Engineer: The target is the bacterial mRNA interferase HigB: MRIIKAATIREMAHDHPRAEMALVRWLRISKAARWRHLAEVRTAFRAADEVKVASGRTVVVFNIGGNKNRLIAAIHYNMGKLYVLGFMSHREYSLDRWKESL

The starting minibinder is: PSEAGLQSDDVDDVIEFFNALLRRAKSKKTKHRIKWYLALANVVKAALDDGEEFDPSDFYAEMRTEGSDLLRAIRRAEANGEADDDQ

In silico complex, binder last:
Amino acid sequence: MRIIKAATIREMAHDHPRAEMALVRWLRISKAARWRHLAEVRTAFRAADEVKVASGRTVVVFNIGGNKNRLIAAIHYNMGKLYVLGFMSHREYSLDRWKESL
Amino acid sequence: PSEAGLQSDDVDDVIEFFNALLRRAKSKKTKHRIKWYLALANVVKAALDDGEEFDPSDFYAEMRTEGSDLLRAIRRAEANGEADDDQ
């Protein structure tokens, strides 16, 4: 997948040292992958889930560092693109506030 | 907002156009639809500002199509005094 923006993942890893190895692993796997649908995403990231946001669009949510953090992505499967929309703690993710800006 | 922002290959002009639409939009659904495209545009802007090598041409094409549809919906609602969302 073309990751937009790969530098954002490296910045997140710098800002979240405990999640760094998981973020680097996520970036490596996602850059090498060519996912066509969620089932293929789940072969690499079993806990990946689709979530509907306020716009009515669907994002894919990844568990990073076990259940401690969530990475939010928009995936354009037909174009092989992945937009990195956000990264947050499980606690912040569970508040659902991030859905209102998407 | 002018269609000139939609024809621009400058992501800042695209963002400005969608922000102008957001200020005019009345319905919650139309506002959220605009916010989605602003979220994508801000990701693209960050990538372009960092000089990451990617071709943004498909992004600009999507913004032209979606922005034109949104502008049309907003103009229709303004003319009729109704919600700017196709429910």

Analyst: Everything said here about structures and binding comes from computational prediction, with nothing measured.

Engineer: The first round is Ala41→Leu, in the binder's second helix. The alanine has no consistent contact with HigB. What does a larger side chain do?

Analyst: Predicted affinity is about the same, so the starting design remains the baseline. Leucine finds no lasting contact either, although binder Phe59 now rests against target Tyr83. Position 41 probably offers the extra bulk nothing to grip.

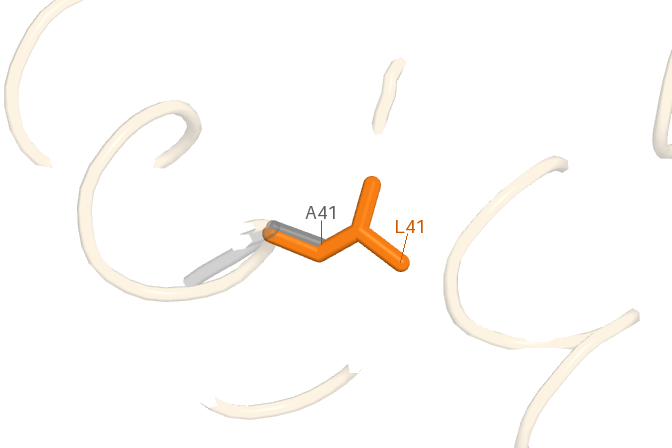
Ala41→Leu, with the old side chain in gray and the new one in orange; target residues, blue in these close-ups, are too distant to appear. Each close-up shows one of several predicted models, with close polar atoms joined by dashes; only those that persist from model to model count as bonds in the text.

Engineer: What about Phe54→Met? This binder loop residue lies against Arg2 and Ile4 on a target strand.

Analyst: That is expected to hurt. Methionine keeps Ile4 but loses Arg2, and binder Glu52 gives up its hydrogen bond to the backbone of target Ala7. A flat, rigid ring may cover the strand and steady the loop better than a flexible chain.

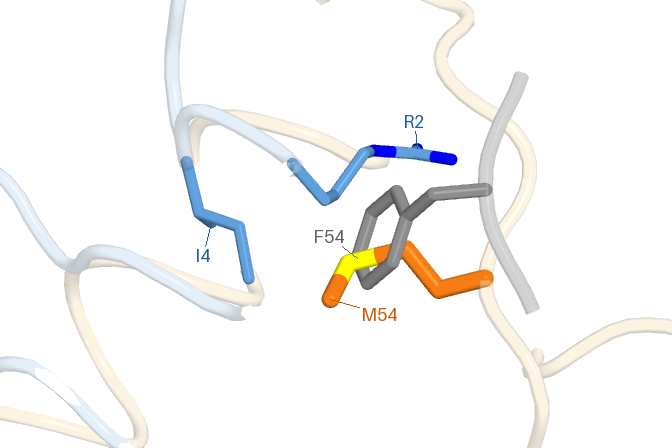
Phe54→Met beside target Arg2 and Ile4.

Engineer: In the same loop, Glu52 leans on target Lys5 and makes that bond to Ala7. How does Glu52→Tyr fare?

Analyst: It scores below the baseline. Tyrosine only grazes target Ile3 and Lys5. Binder Ala46 and Ala47 lose their hold on Lys5, and new contacts, including binder Glu62 to target His76, do not compensate. Removing a negative charge near the lysine is a plausible cause.

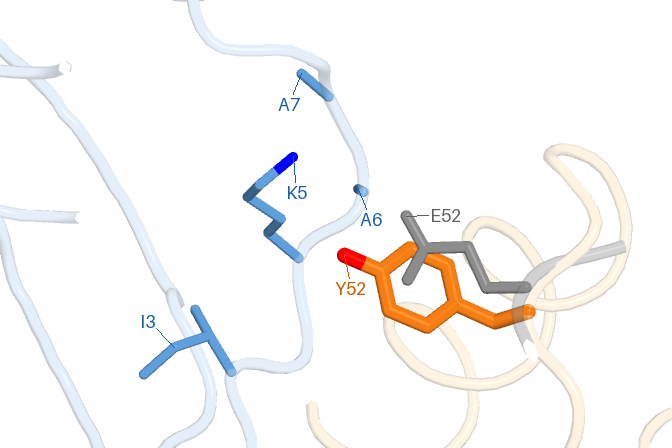
Glu52→Tyr with target Ile3, Lys5, Ala6 and Ala7.

Engineer: Next is Tyr37→Asn in the second helix, where the tyrosine hydrogen-bonds to target Arg57.

Analyst: The variant is a better predicted binder and becomes the baseline. Asparagine itself makes no steady contact, but Glu66, in the binder's third helix, now forms a salt bridge with Arg57. Removing the ring may free the arginine to pair with a charged partner.

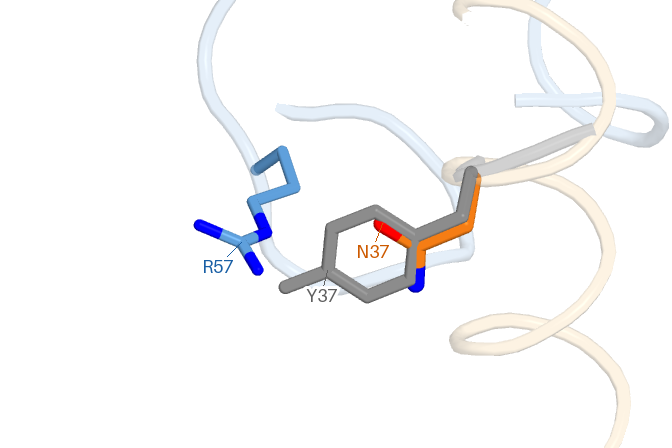
Tyr37→Asn near target Arg57.

Engineer: Its neighbor Trp36 nestles among target Val53, Ser55, Arg57, Val59, Ala74, Leu85 and Leu102. What happens with Trp36→Gln?

Analyst: Predicted affinity is far lower, and the complex has no reliable placement, so I cannot describe new contacts. The pocket is largely hydrophobic, and a smaller, polar glutamine probably cannot fill it as the indole ring does.

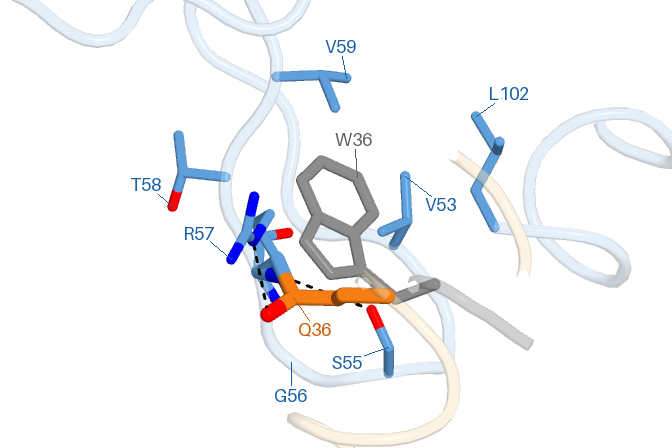
Trp36→Gln amid target Val53, Ser55, Arg57, Val59 and Leu102.

Engineer: Farther along the helix, Ala46 touches target Lys5 and hydrogen-bonds to it through the backbone. And Ala46→Glu?

Analyst: It scores level with the baseline, so alanine stays. Glutamate still lies against Lys5, but the backbone bond is gone and no salt bridge forms. Placing an acid near a lysine does not guarantee that they pair.

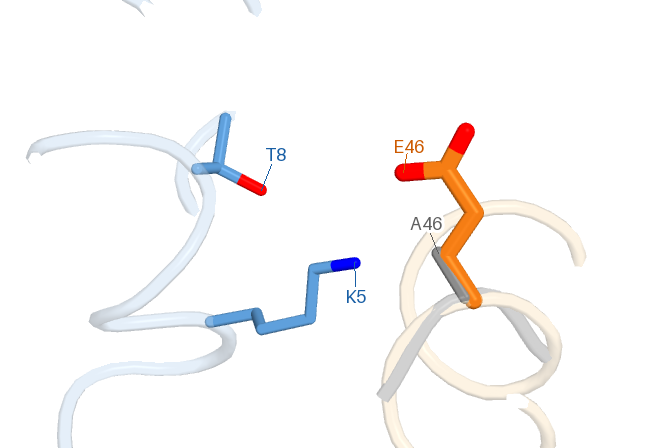
Ala46→Glu next to target Lys5 and Thr8.

Engineer: Leu40, also in the second helix, presses against target Tyr83. What does Leu40→Glu do?

Analyst: It is expected to hurt badly. The predictions settle on no trustworthy arrangement of the pair. Leucine gives the tyrosine ring a nonpolar partner, whereas a carboxylate here would probably have to shed water with little in return.

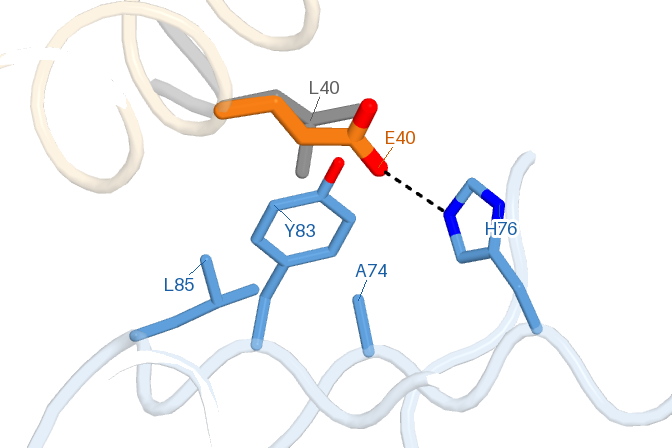
Leu40→Glu with target Ala74, His76, Tyr83 and Leu85.

Engineer: In the third helix, Glu62 only brushes target His76, Lys81 and Tyr83. How about Glu62→Asp?

Analyst: Predicted affinity hardly moves, and glutamate is retained. Aspartate makes no persistent contact, while backbone hydrogen bonds appear from binder Glu53 to target Arg2 and from binder Asp55 to target Lys81. With glutamate so loosely engaged in this baseline, shortening it seems to sacrifice little.

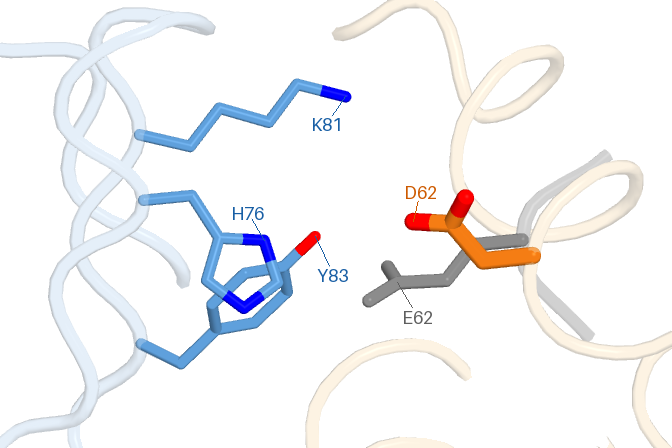
Glu62→Asp near target His76, Lys81 and Tyr83.

Engineer: The next round is Glu52→Lys. The glutamate still lies on target Lys5 and bonds to the backbone of target Ala7.

Analyst: This is a much poorer predicted binder, with no dependable docking position. Reversing the charge puts a positive side chain beside Lys5, and the two likely repel. Together with the tyrosine result, it suggests that this spot favors an acid.

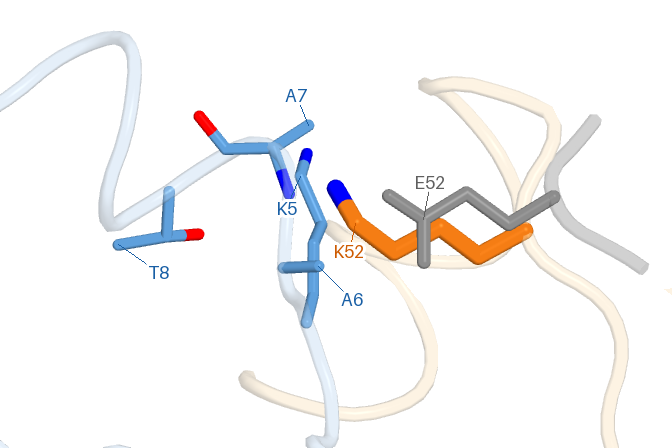
Glu52→Lys, with the variant laid onto the earlier design's pose, beside target Lys5, Ala6, Ala7 and Thr8.

Engineer: Then Asp50→Asn, in the second helix. The aspartate sits against target Lys5 in a salt bridge, and is also close to target Glu11.

Analyst: It scores above the baseline and takes its place, carrying Asn37 along. Asparagine hydrogen-bonds to the backbone of target Ala6. Binder Val43 gains contact with Lys5 and binder Ala46 with Ala6. Meanwhile, Ala46 loses its backbone bond to Lys5, binder Ala47 leaves that lysine, and Glu52 releases target Ala7.

The neutral amide probably relieves repulsion from Glu11, and unlike a carboxylate it can donate a hydrogen bond. Lys5 also keeps an acidic partner, since binder Glu52 forms a salt bridge with it in this design.

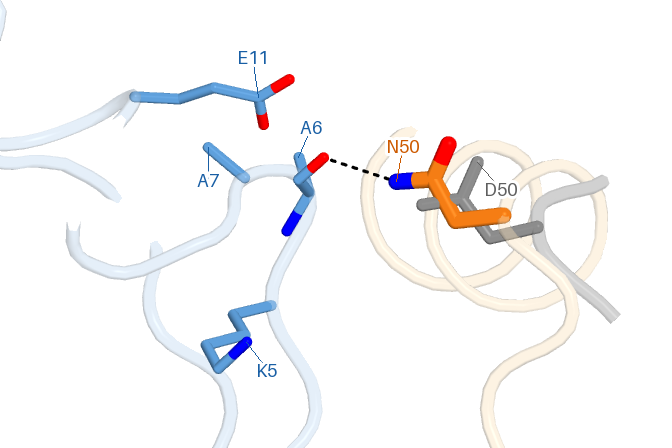
Asp50→Asn with target Lys5, Ala6, Ala7 and Glu11.

Engineer: In this baseline, binder Glu62 hydrogen-bonds to target His76 and forms a salt bridge with target Lys81. What about Glu62→Met?

Analyst: Predicted affinity is lower. Methionine settles against target His76 and Tyr83 but makes neither polar link. Binder Phe54 and Glu53 pick up contacts, while binder Asp58 loses a salt bridge to target Arg2. The added nonpolar contact apparently falls short of replacing a well-placed carboxylate.

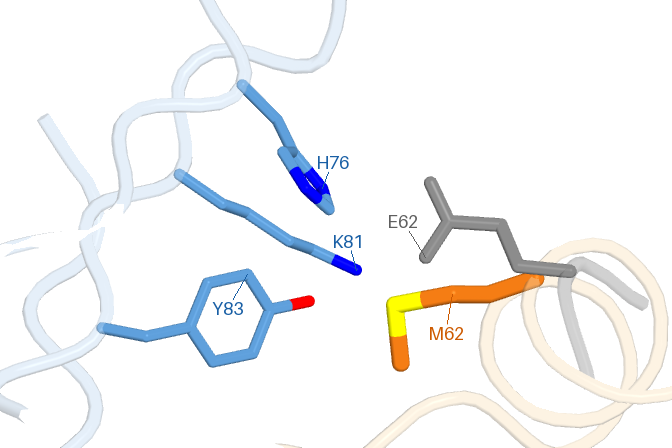
Glu62→Met against target His76, Lys81 and Tyr83.

Engineer: And Glu62→Asp on the present baseline, starting from those same bonds to His76 and Lys81?

Analyst: Now it scores far below the baseline. Aspartate scarcely reaches His76 and has no bridge to Lys81. Binder Val43, Ala46 and Asn50 also lose their contacts with target Lys5 and Ala6. The charge is unchanged, so reach is the likely problem. The same replacement made little difference when glutamate was loosely engaged, which shows how an outcome can depend on the rest of the design.

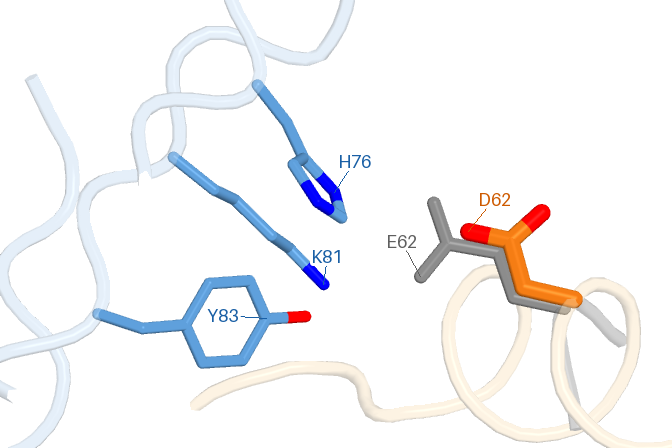
Glu62→Asp in the Asn50 design, with target His76, Lys81 and Tyr83.

Engineer: Binder Ala46 now rests on target Ala6. How does Ala46→Glu do in that setting?

Analyst: It is expected neither to help nor to hurt, and the baseline stands. Glutamate keeps the Ala6 contact and adds nothing. Its charged tip may simply point into water.

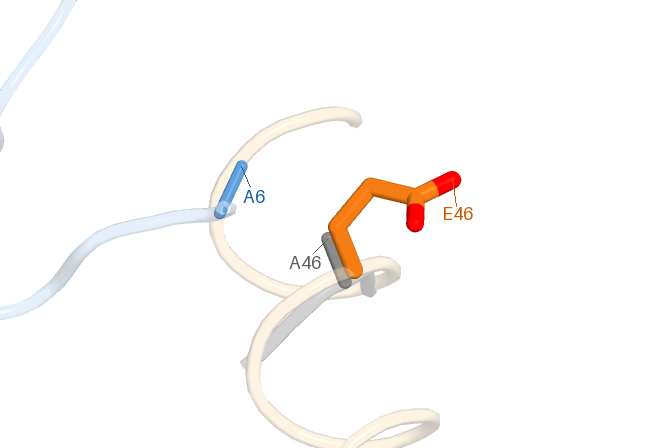
Ala46→Glu beside target Ala6.

Engineer: Next comes Trp36→Tyr. The tryptophan still occupies the target pocket lined by Val53, Val59, Ala74, Leu85 and Leu102, alongside Ser55 and Arg57.

Analyst: The result is a far poorer predicted binder. Tyrosine keeps Ser55, Arg57 and Leu102 but misses both valines, Ala74 and Leu85. Binder Val43, Ala46 and Asn50 slip off target Lys5 and Ala6, although binder Ala47 regains Lys5. Taken with glutamine, this suggests that the pocket needs tryptophan's broad nonpolar surface, and that being aromatic is not enough.

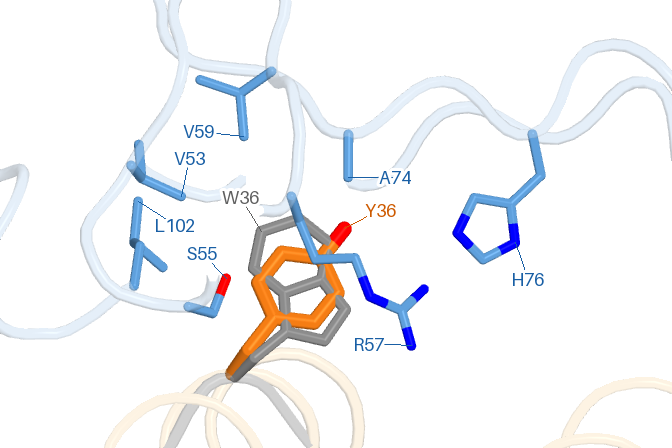
Trp36→Tyr among target Val53, Ser55, Arg57, Val59, Ala74 and Leu102.

Engineer: What about Ala46→Met, where the binder's alanine touches target Ala6?

Analyst: Predicted affinity is essentially unchanged, so alanine remains. Methionine touches the same Ala6 and nothing new. Small, acidic and long nonpolar side chains all fare alike here, as one might expect at the edge of an interface.

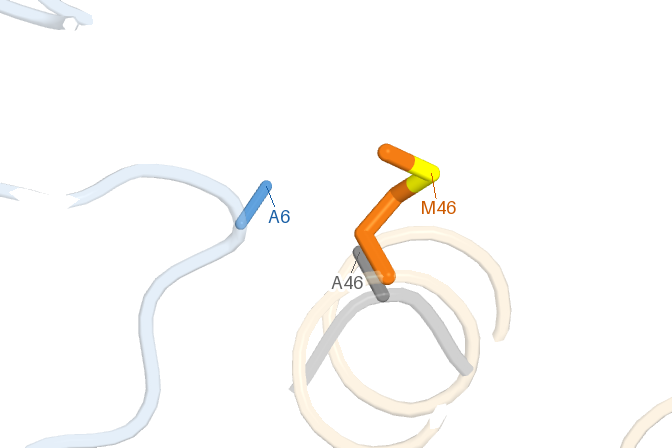
Ala46→Met next to target Ala6.

Engineer: Binder Glu52 has its salt bridge with target Lys5. What does Glu52→Gln do?

Analyst: It is expected to hurt considerably. Glutamine hydrogen-bonds to the backbone of target Ile3 and Ala6, but the salt bridge is gone. Binder Ala47 and Asn50 move against Lys5, while Val43 loses it, and Ala46 and Asn50 lose Ala6. Glutamine is nearly the same shape as glutamate, so charge is the likeliest explanation, consistent with tyrosine and lysine. With position 50 already neutral, this end of the site may depend heavily on Glu52.

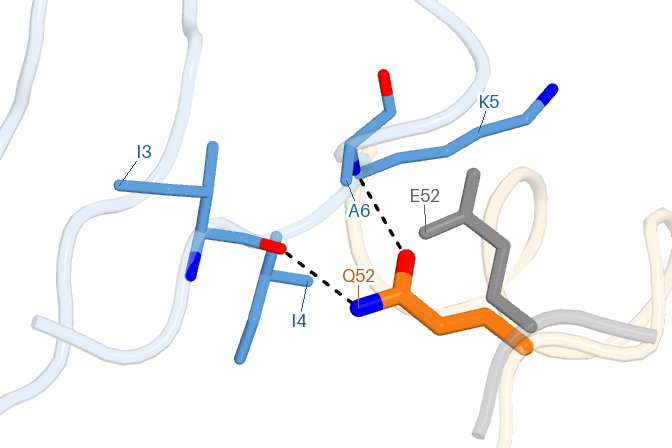
Glu52→Gln with target Ile3, Ile4, Lys5 and Ala6.

Engineer: Then Leu40→Phe, at the binder leucine that lies against target Tyr83.

Analyst: That scores well below the baseline, by a large margin, and leaves the binding position uncertain. Phenylalanine is nonpolar too, but its rigid ring may not fit the space. Considering glutamate as well, the position seems to need both leucine's hydrophobicity and its shape.

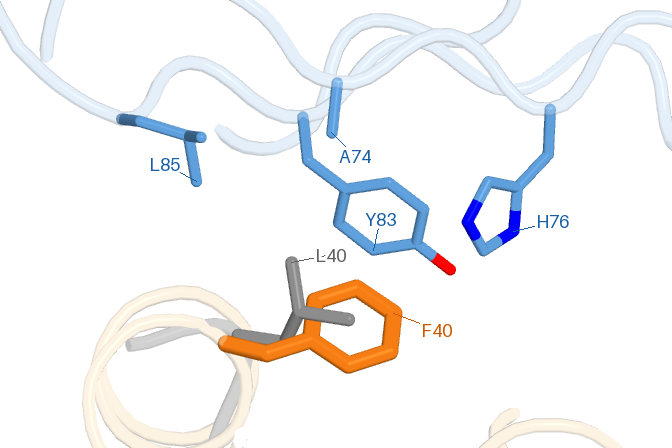
Leu40→Phe near target Ala74, His76, Tyr83 and Leu85.

Engineer: In the third helix, Glu66 forms the salt bridge with target Arg57. How does Glu66→Asp fare?

Analyst: Predicted affinity is much lower, and no convincing bound arrangement emerges. Aspartate may be too short to reach the arginine, and it is generally less comfortable in a helix. Without a reliable structure, I cannot separate those explanations.

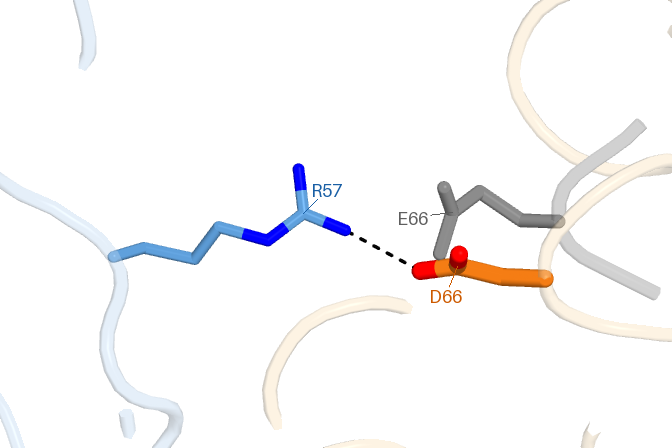
Glu66→Asp near target Arg57.

Engineer: What about Ala39→Gln? This alanine, in the binder's second helix, makes only glancing contact with target Leu102.

Analyst: It is a far poorer predicted binder, and its placement on HigB is unresolved. So light a contact does not explain so large a loss. Perhaps glutamine crowds the end of the target chain, which also lines the pocket for binder Trp36.

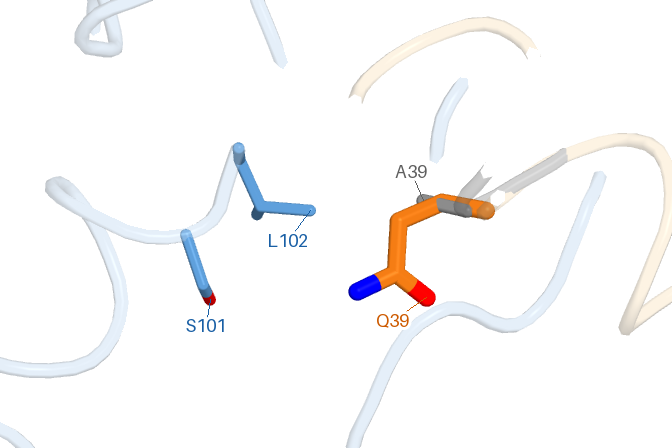
Ala39→Gln beside target Ser101 and Leu102.

Engineer: Which design comes out best overall?

Analyst: The one with Tyr37→Asn + Asp50→Asn. It scores far above the starting design, and its interface is predicted with confidence.

Its sequence is: PSEAGLQSDDVDDVIEFFNALLRRAKSKKTKHRIKWNLALANVVKAALDNGEEFDPSDFYAEMRTEGSDLLRAIRRAEANGEADDDQ

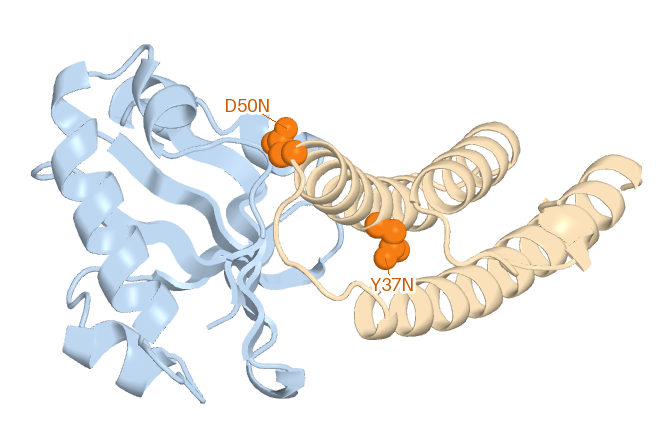
The whole final complex, with the target in pale blue, the binder in pale orange and the side chains that differ from the start as orange spheres.

Engineer: So what does HigB want from a binder?

Analyst: The predictions favor a closely fitted nonpolar center on the binder's second helix. Trp36 fills the target pocket around Val53, Val59, Ala74, Leu85 and Leu102, and Leu40 meets target Tyr83. In the loop, binder Phe54 covers target Ile4 better than methionine does. Binder His32, Val43 and Asp58 also make contacts, though no round tests them.

Around that center, they favor binder glutamates that reach the target's basic residues: Glu52 to Lys5, Glu62 to Lys81 and the neighboring His76, and Glu66 to Arg57. Acid is not welcome everywhere, however. Near target Glu11, neutral asparagine is preferred at binder position 50, and at position 37 asparagine is preferred to tyrosine, apparently leaving Arg57 available to Glu66.

Binder positions 41 and 46 tolerate the replacements tried but offer no predicted gain. The predictions argue against shrinking Trp36, putting a charge or a ring at position 40, enlarging Ala39 to glutamine, removing the negative charge at 52, or shortening Glu62 or Glu66 once their salt bridges are in place.